# Designing an antibody Fv against the Sphingomonas Doc toxin

The target is the Death on curing protein (Doc toxin) from Sphingomonas: MKQLRWSRDARSDMSAIDAYYRPRNIPFAQRVLAQAVAAGRMLQQHPQAGQMIDDEGLRKWRVARTPYILLYRDTGTLLHIVRVMHAAQDWQSELP

The starting Fv, with VH and VL each numbered sequentially, is: VH: QVQLVQSGAEVKKPGSSVKVSCKASGYTSDDLYINWVRQAPGQGLEWMGRVLLEEGSTDYAEKFKKRVTITADKSTSTAYMELSSLRSEDTAVYYCARLDLTRFYKPYWGQGTLVTVSS VL: EIVLTQSPDFQSVTPKEKVTITCSANSAVRRIYWYQQKPDQSPKLWVHGTSNLESGVPSRFSGSGSGTDFTLTINSLEAEDAATYYCHHARASGGTFGGGTKVEIK

Computed backbone of the complex, before any changes:
């Protein structure tokens, strides 16, 4: 069974997004959290679903109905969510 | 900002084992892989394997898979590479390195550890 | 398994002349990386993602290529460029280095 893990950086990313939006737009903040968690659980079951964006196995997945993406790796035993980023800040898709 | 510091040089007899340490300091993500790369005198770079420092997941080069063990101690931010059944052709400088080539983290190399295998 | 073949193994080049180093993969790769190594030093990342020069790398260097064929070029060789250059392909389940190209000043 593959384990789902959110990195320290990914948890910090989520906390920052929530801290910014909760006082400004509670429904949006709640949607981002709920959809990111759901995406992580889906990727746990379907680790190859995201687009591979580098040669080291990093993949991206759009968090449904939000402008955010998950950056993640499948290490074999671990589905590791590495970052949560705004799609406009998707630096990897601008490099190649 | 990440610094990789390796243990000192070692002289070993054939058939023995060597364990080289690599301590990471500075900012470290829990997505930090420590890679081990060796270089025999006058030869090129040879990737041996890697470990995810925070979790302990490993990948090994097929050539070394039966003789190398790579481990991590996340409490000290230290990775270890142990090579067993040493032969004279294992004489090399052993590097630890961050080879994460995304734009999130800069690559860093340790200073290298000379392992000399002689009878 | 990806195998990277560098050519030439060795070049002795007059200052100010052009140096061309090639790296050929046995099957297509997304990108490669170039390292510079001087004697008794750790390798340094020189070119990121095929063509992006690392900070501090002189503009006389350039990287190019795609698929199976990649090139590192030094348009006008300077004395400090004498070094060994390695191409590298990183993978989640392993990485490979080319055999290296040693560049010397004639």
């Amino acid at each position: 069974m593959k384990q789902l893990r959110w990195s320290r950086d990914a948890r910090s990313d989520m906390s920052a997004i929530d801290a910014y939006y909760r006082p400004r737009n509670i429904p949006f903040a709640q949607r981002v959290l709920a959809q990111a968690v759901a995406a992580g659980r889906m990727l746990q079951q379907h680790p190859q679903a995201g687009q591979m964006i580098d040669d080291e196995g990093l993949r991206k997945w759009r968090v449904a109905r939000t402008p955010y993406i998950l950056l993640y790796r499948d290490t074999g035993t671990l589905l590791h969510i590495v970052r949560v980023m705004h799609a406009a800040q998707d630096w990897q898709s601008e490099l190649p | 900002q990440v610094q990789l510091v390796q243990s000192g040089a070692e002289v070993k007899k054939p058939g023995s084992s060597v364990k080289v340490s690599c301590k990471a300091s500075g900012y470290t993500s829990d997505d930090l892989y420590i890679n081990w790369v060796r270089q025999a005198p006058g030869q090129g770079l040879e990737w041996m394997g890697r470990v995810l420092l925070e979790e302990g997941s490993t990948d090994y080069a097929e050539k070394f898979k039966k003789r190398v063990t790579i481990t991590a101690d996340k409490s000290t931010s230290t990775a270890y590479m142990e090579l067993s059944s040493l032969r004279s052709e294992d004489t090399a400088v052993y590097y630890c390195a961050r080879l994460d080539l995304t734009r999130f983290y800069k690559p860093y190399w340790g200073q290298g550890t000379l392992v000399t295998v002689s009878s | 398994e990806i195998v990277l073949t560098q050519s030439p193994d060795f070049q002795s080049v007059t200052p100010k002349e052009k140096v061309t180093i090639t790296c050929s993969a046995n099957s297509a790769v997304r990108r490669i990386y170039w390292y510079q190594q001087k004697p008794d030093q750790s390798p340094k990342l020189w070119v990121h993602g095929t063509s992006n020069l690392e900070s501090g790398v002189p503009s006389r260097f350039s990287g190019s290529g795609s698929g199976t064929d990649f090139t590192l070029t030094i348009n006008s060789l300077e004395a400090e460029d004498a070094a060994t250059y390695y191409c590298h392909h990183a993978r989640a389940s392993g990485g490979t280095f080319g055999g290296g190209t040693k560049v010397e000043i004639k």

All structures and binding outcomes here are computed predictions, not measurements.

## 1. VH Phe104→Trp

In the starting design, which is the first baseline, Phe104 of CDR-H3 rests against target strand residues Leu71, Arg83 and Met85. With Trp here, predicted binding is reduced, and no reliable complex emerges. The larger ring may be hard to accommodate with the rest of the loop as it stands.

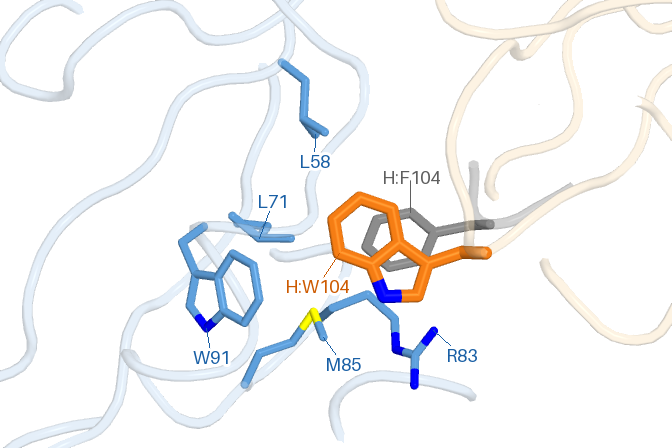
VH Phe104→Trp near target Leu71, Arg83 and Met85, with the old side chain gray, the new one orange and target residues blue. Throughout, dashed lines are the polar contacts of just the one model drawn; the description keeps to bonds found in a majority of the models.

## 2. VH Glu54→Gln, VH Thr102→Leu and VL Arg30→Tyr

VH Glu54 forms a salt bridge with target Arg8, and VL Arg30 forms one with target Asp55. VH Thr102 grazes target Asp54, Leu58 and Gln92. The combined predicted effect is negative, and the binding mode becomes uncertain. Removing the charged partners is a plausible cause, although no single mutation can be blamed.

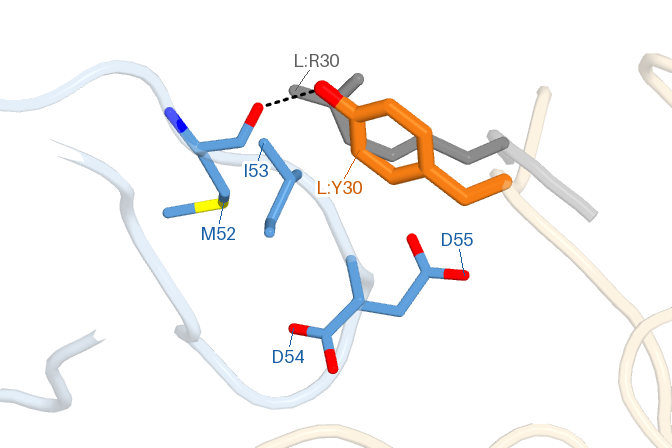
VL Arg30→Tyr beside target Met52, Ile53, Asp54 and Asp55.

## 3. VH Phe104→Tyr

This mutation adds a hydroxyl to the ring that meets target Leu71, Arg83 and Met85. Predicted affinity decreases, with no dependable placement of the Fv. A polar tip may be costly to bury against this largely nonpolar patch.

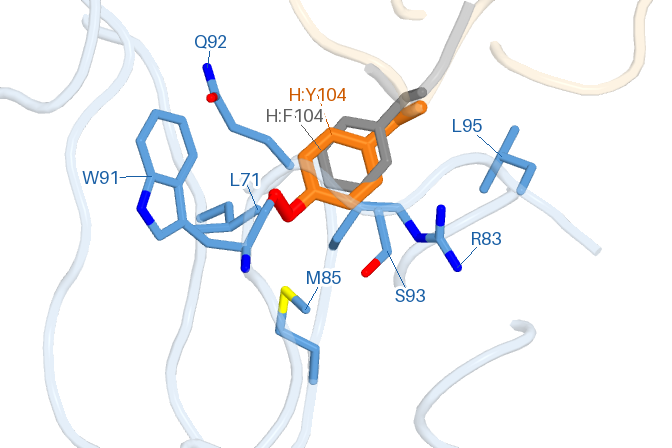
VH Phe104→Tyr among target Leu71, Arg83, Met85 and Trp91.

## 4. VH Leu52→Tyr

Leu52, in CDR-H2, only brushes target Leu78 and His80. The mutation is predicted to be strongly advantageous, and the variant becomes the baseline.

Tyr52 lies against target Arg73, Thr75, Leu78 and His80 and hydrogen-bonds to the histidine. VH Glu55 gains a hydrogen bond to target Thr75, while VH Glu54 loses its salt bridge to target Arg8. The ring probably covers strand surface that leucine could scarcely reach, with the hydroxyl adding a polar anchor.

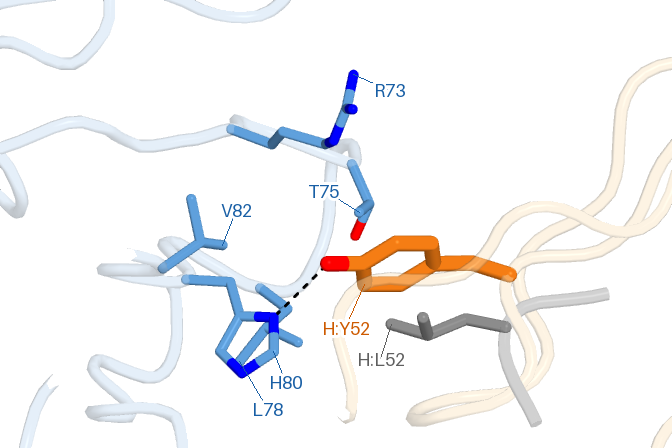
VH Leu52→Tyr with target Arg73, Thr75, Leu78 and His80.

## 5. VH Thr102→Asp

In the new baseline, Thr102 of CDR-H3 sits against target Asp54. Predicted binding is sharply reduced, and the model finds no convincing complex. Repulsion is the likely reason, since the mutation brings a carboxylate to the acidic target loop of Asp54, Asp55 and Glu56.

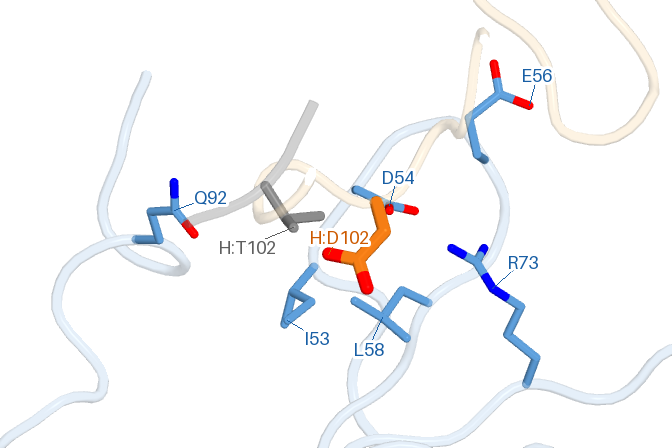
VH Thr102→Asp, overlaid on the earlier design's pose, near target Asp54, Glu56 and Arg73.

## 6. VH Arg50→Gly, VL Tyr33→Asn and VL Asn52→Gly

The original residues make only light contact: VH Arg50 with target Glu56, VL Tyr33 with target Asp55, and VL Asn52 with target Pro96. Together the mutations are predicted to be severely damaging, leaving the Fv without a settled position. Such slight contacts explain little. Lost positive charge or poorer support for the binding loops could contribute.

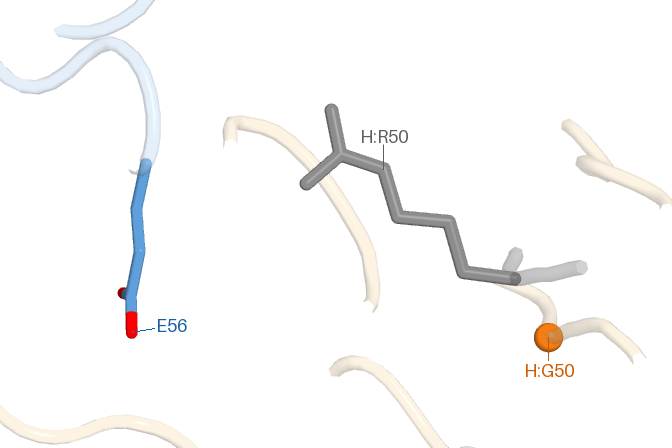
VH Arg50→Gly near target Glu56.

## 7. VH Glu55→Asp

Glu55, in CDR-H2, hydrogen-bonds to target Thr75 and Thr77 and leans on target Leu78. Predicted affinity increases with the shorter side chain, which is carried forward.

Asp55 keeps these interactions and fits more closely against target Thr75. VH Glu54 now meets target Leu78 in place of VH Tyr52, and VH Tyr33 gains contact with target Arg73. Aspartate may hold the same hydrogen bonds with less flexibility to give up.

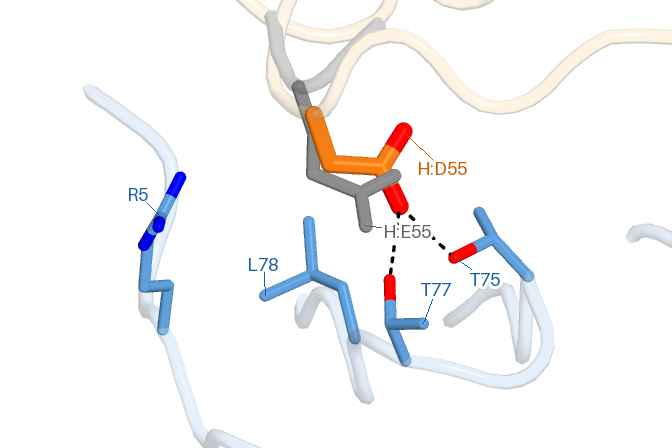
VH Glu55→Asp beside target Thr75, Thr77 and Leu78.

## 8. VL Ala90→Ser

Ala90, in CDR-L3, touches target Glu56 but has no polar group on its side chain. The predicted effect is positive, and serine joins the baseline.

Ser90 hydrogen-bonds to target Glu56, which suggests that a small donor suits this carboxylate better than a methyl group. Elsewhere, VH Arg103 gains a hydrogen bond to target Gln92, and VH Phe104 settles against target Arg83.

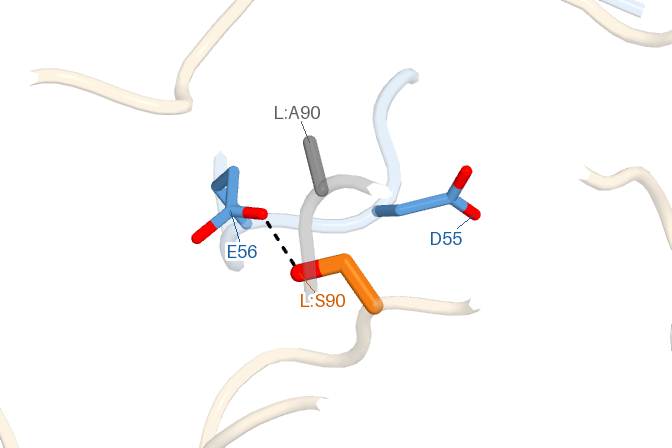
VL Ala90→Ser next to target Asp55 and Glu56.

## 9. VH Asp31→Trp, VH Leu101→Tyr and VL Tyr33→His

VH Asp31 forms a salt bridge with target Arg73 and contacts target Val82. VH Leu101 skims target Asp54, and VL Tyr33 hydrogen-bonds to target Asp55. Predicted affinity decreases steeply.

VH Trp31 contacts target Val82 and Arg83, hydrogen-bonds to target Asp9 and makes a backbone hydrogen bond with target Arg73, but the salt bridge is gone. VH Tyr101 and VL His33 make only glancing contacts, and VH Ser57 loses its hydrogen bonds to target Thr75 and Thr77. The polar losses probably outweigh the new packing, though the mutations cannot be judged separately.

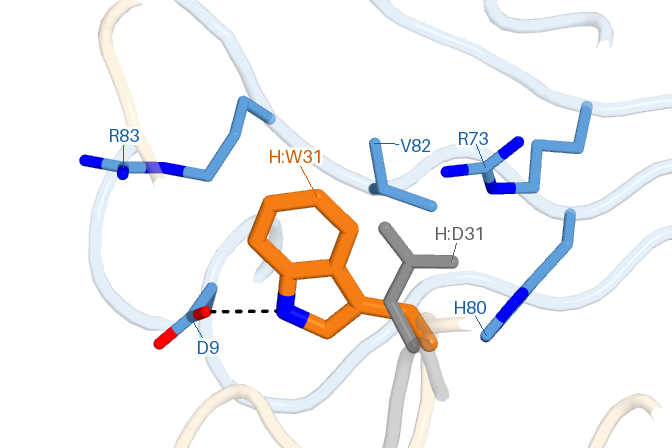
VH Asp31→Trp with target Asp9, Arg73, Val82 and Arg83.

## 10. VH Ser57→Asp, VH Leu99→Phe and VH Arg103→Asn

Ser57 hydrogen-bonds to target Thr75 and Thr77, and Leu99 just reaches target Glu56. Arg103 lies along target Gln89 and Gln92, hydrogen-bonding to the latter. The predicted effect is strongly negative, and no trustworthy complex results. Disturbed hydrogen bonding in either loop, or crowding by the new ring, could be responsible.

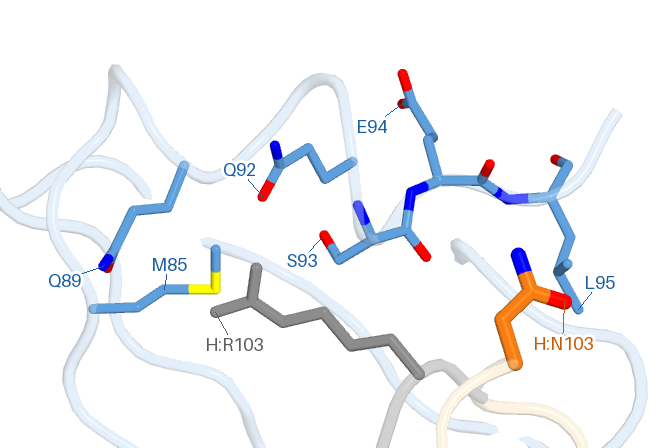
VH Arg103→Asn, overlaid on the earlier design's pose, near target Met85, Gln89 and Gln92.

## 11. VH Lys106→Leu

Lys106, in CDR-H3, has no lasting contact with the target. With leucine, predicted binding is greatly reduced and the docking becomes unreliable. Direct contacts do not explain this. Lysine may help shape the loop or supply favorable charge.

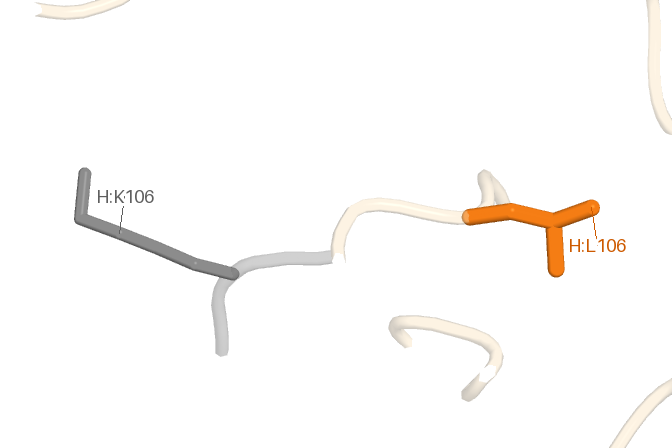
VH Lys106→Leu, overlaid on the earlier design's pose, with no target residue close enough to draw.

## 12. VL Arg91→Asp

The backbone of Arg91, in CDR-L3, hydrogen-bonds to the backbone of target Asp55. The charge reversal is predicted to be tolerated, with binding essentially unchanged, and the baseline keeps arginine.

Asp91 makes the same bond, although some CDR-H3 contacts lapse. An interaction between backbones presumably depends little on the side chain.

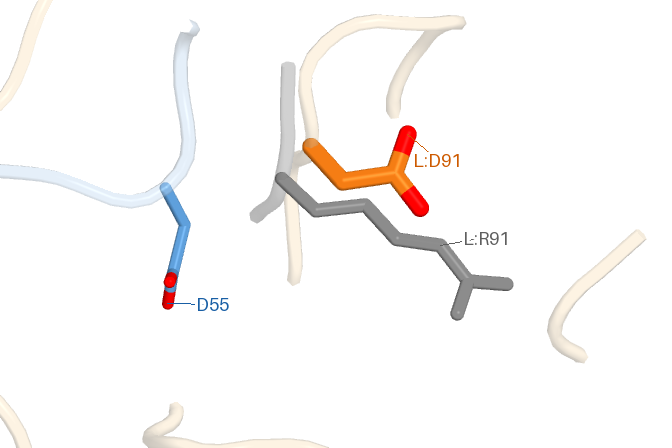
VL Arg91→Asp beside target Asp55.

## 13. VH Tyr105→Glu

Tyr105, in CDR-H3, makes marginal contact with target Arg73. Glutamate is predicted to be highly damaging, and the complex is no longer well defined. A nearby arginine evidently does not guarantee a useful salt bridge. The ring may instead be needed to support the loop.

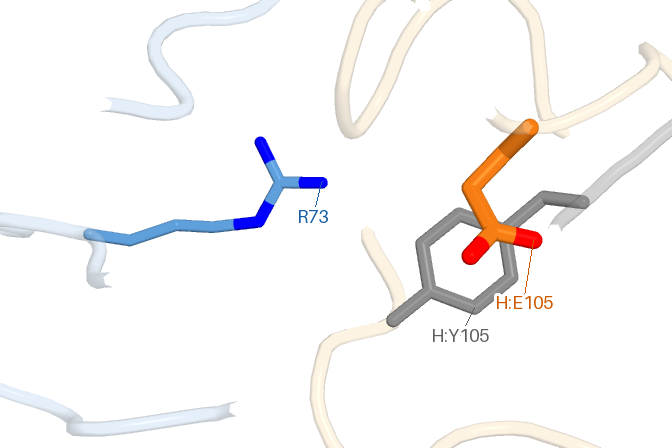
VH Tyr105→Glu, overlaid on the earlier design's pose, near target Arg73.

## 14. VH Asp30→Leu

Asp30, in CDR-H1, contacts target Ser7 and hydrogen-bonds to the backbone of target Arg8. Predicted affinity decreases markedly.

Leu30 makes no persistent contact, and neighboring VH Asp31 loses its salt bridge to target Arg73. A polar side chain at the start of this target helix seems to help hold CDR-H1 in place.

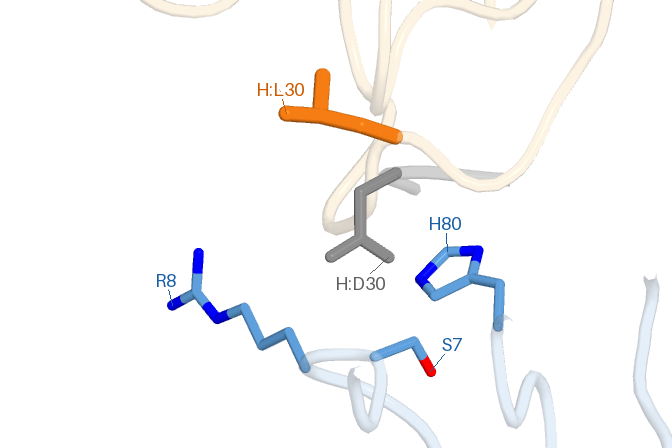
VH Asp30→Leu near target Ser7, Arg8 and His80.

## 15. VH Tyr52→Gln, VH Asp100→Glu and VL Tyr33→Glu

VH Tyr52 covers target Arg73, Thr75 and His80, and VL Tyr33 hydrogen-bonds to target Asp55. VH Asp100 forms a salt bridge with target Arg73 but also lies near acidic target Asp54 and Glu56. The predicted effect is heavily negative, with no credible binding mode. Losing the ring at VH position 52 and adding negative charge beside target Asp55 are both plausible causes.

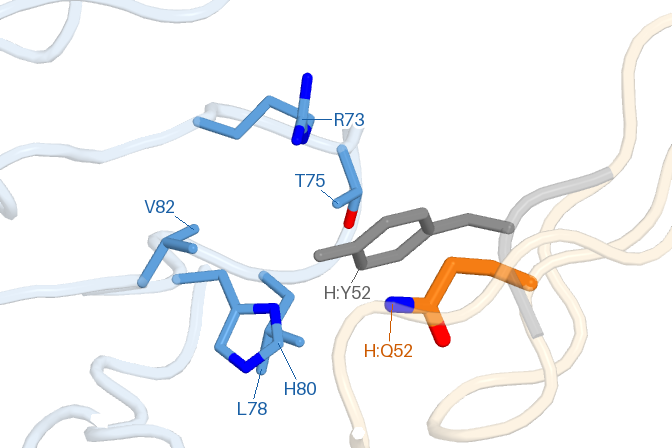
VH Tyr52→Gln with target Arg73, Thr75, Leu78 and His80.

## 16. VH Asp55→Glu

This mutation restores the original residue where Asp55 hydrogen-bonds to target Thr75 and Thr77 and nestles against target Thr75 and Leu78. Predicted binding is substantially reduced.

Glu55 keeps the hydrogen bonds but loses the close fit to target Thr75. Farther away, the hydrogen bonds from VH Arg103 to target Gln92 and from VL Arg91 to target Asp55 disappear. The extra methylene may shift the whole Fv, in keeping with variant 7.

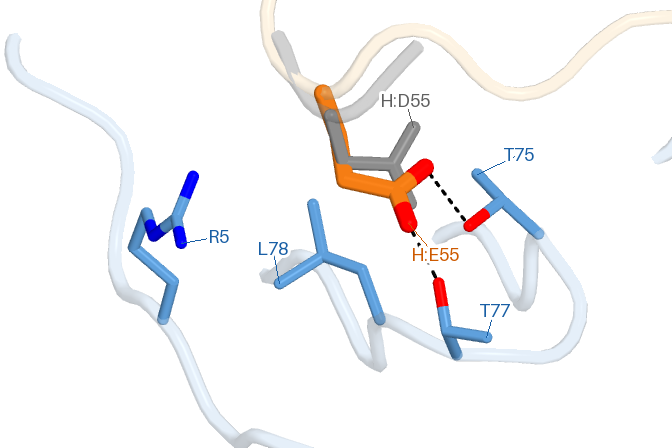
VH Asp55→Glu beside target Thr75, Thr77 and Leu78.

## 17. VH Asp100→Val, VH Leu101→Tyr and VH Phe104→Trp

Asp100 pairs with target Arg73 while sitting near target Asp54 and Glu56. Leu101 grazes target Asp54, and Phe104 rests on target Leu71 and Arg83. Predicted binding is improved, and all three mutations enter the baseline.

Val100 lies against target Glu56, giving up both the salt bridge and the like-charge encounter. Tyr101 only brushes target Leu95, while Trp104 spreads over target Leu58, Leu71, Val82 and Arg83. VH Arg98 replaces VH Arg50 as the salt-bridge partner of target Glu56, and VH Asp30 loses its hydrogen bond to the target Arg8 backbone.

Relieved repulsion and broader packing may both help, but neither is isolated. Trp104 alone lowered predicted affinity in variant 1, so its value appears to depend on the surrounding residues.

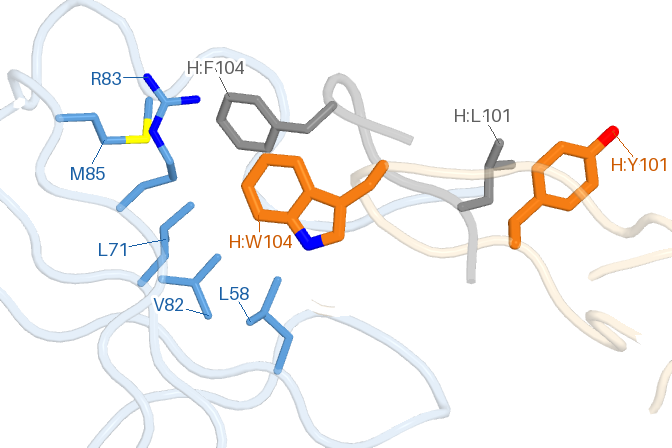
VH Phe104→Trp and Leu101→Tyr, with target Leu58, Leu71, Val82, Arg83 and Met85.

## 18. VH Tyr52→Ile

Tyr52 still lies across target Arg73, Thr75 and His80, hydrogen-bonding to the histidine. Isoleucine is predicted to be very damaging, and the Fv has no reliable placement. As with the original leucine, an aliphatic side chain probably lacks the reach and hydrogen bonding that this site favors.

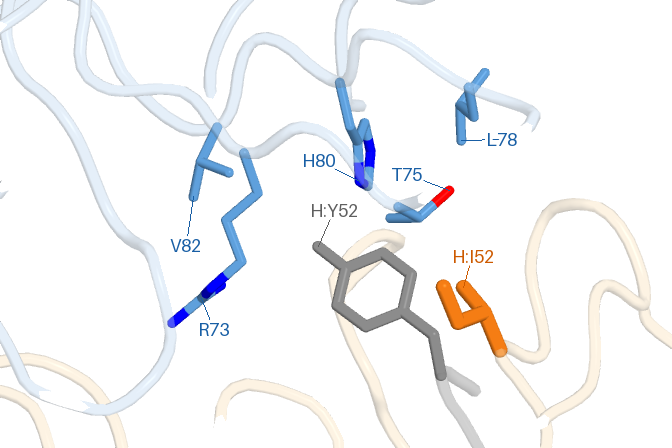
VH Tyr52→Ile with target Arg73, Thr75, Leu78 and His80.

## What the target wants from a binder

Variant 17 is the best design overall, with a confidently modelled interface and predicted binding far better than at the start. It carries VH Leu52→Tyr, Glu55→Asp, Asp100→Val, Leu101→Tyr and Phe104→Trp, together with VL Ala90→Ser.

Its sequence is: VH: QVQLVQSGAEVKKPGSSVKVSCKASGYTSDDLYINWVRQAPGQGLEWMGRVYLEDGSTDYAEKFKKRVTITADKSTSTAYMELSSLRSEDTAVYYCARLVYTRWYKPYWGQGTLVTVSS VL: EIVLTQSPDFQSVTPKEKVTITCSANSAVRRIYWYQQKPDQSPKLWVHGTSNLESGVPSRFSGSGSGTDFTLTINSLEAEDAATYYCHHSRASGGTFGGGTKVEIK

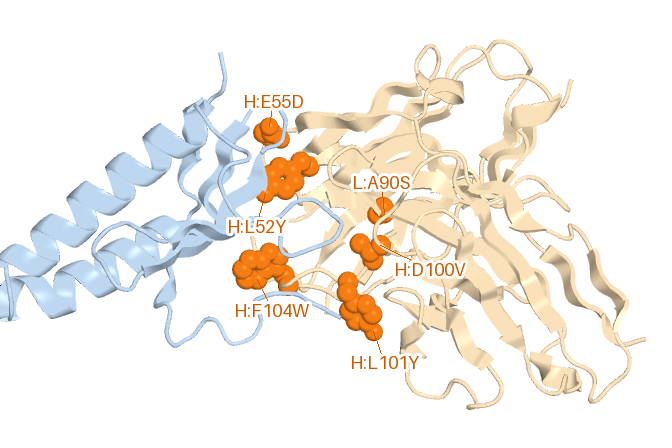
The final complex, with the target pale blue, the binder pale orange and side chains that differ from the start as orange spheres.

On the target surface around Arg73, Thr75, Thr77 and His80, the predictions favor tyrosine at VH 52 and short hydrogen-bonding side chains, VH Asp55 and Ser57. Acidic residues suit the target's arginines: VH Asp30 pairs with Arg8, VH Asp31 with Arg73, and VH Glu54 with Arg5.

For the acidic target loop, the predictions favor positive charges and hydrogen-bond donors. VL Arg30, Arg31 and Tyr33 engage target Asp55, and VH Arg98 pairs with target Glu56. Serine is preferred to alanine at VL 90, although its bond to target Glu56 is not evident in the final model.

The patch around target Leu58, Leu71 and Val82 takes an aromatic ring at VH 104, with tryptophan favored only alongside the other changes. Next to it, VH Arg103 reaches target Met85 and Gln92.

The predictions argue against aliphatic residues at VH 52, leucine at VH 30, a longer acid at VH 55, tyrosine at VH 104 and negative charge at VH 102. They also favor keeping VH Tyr105 and Lys106, which appear to matter despite having little or no contact with the target.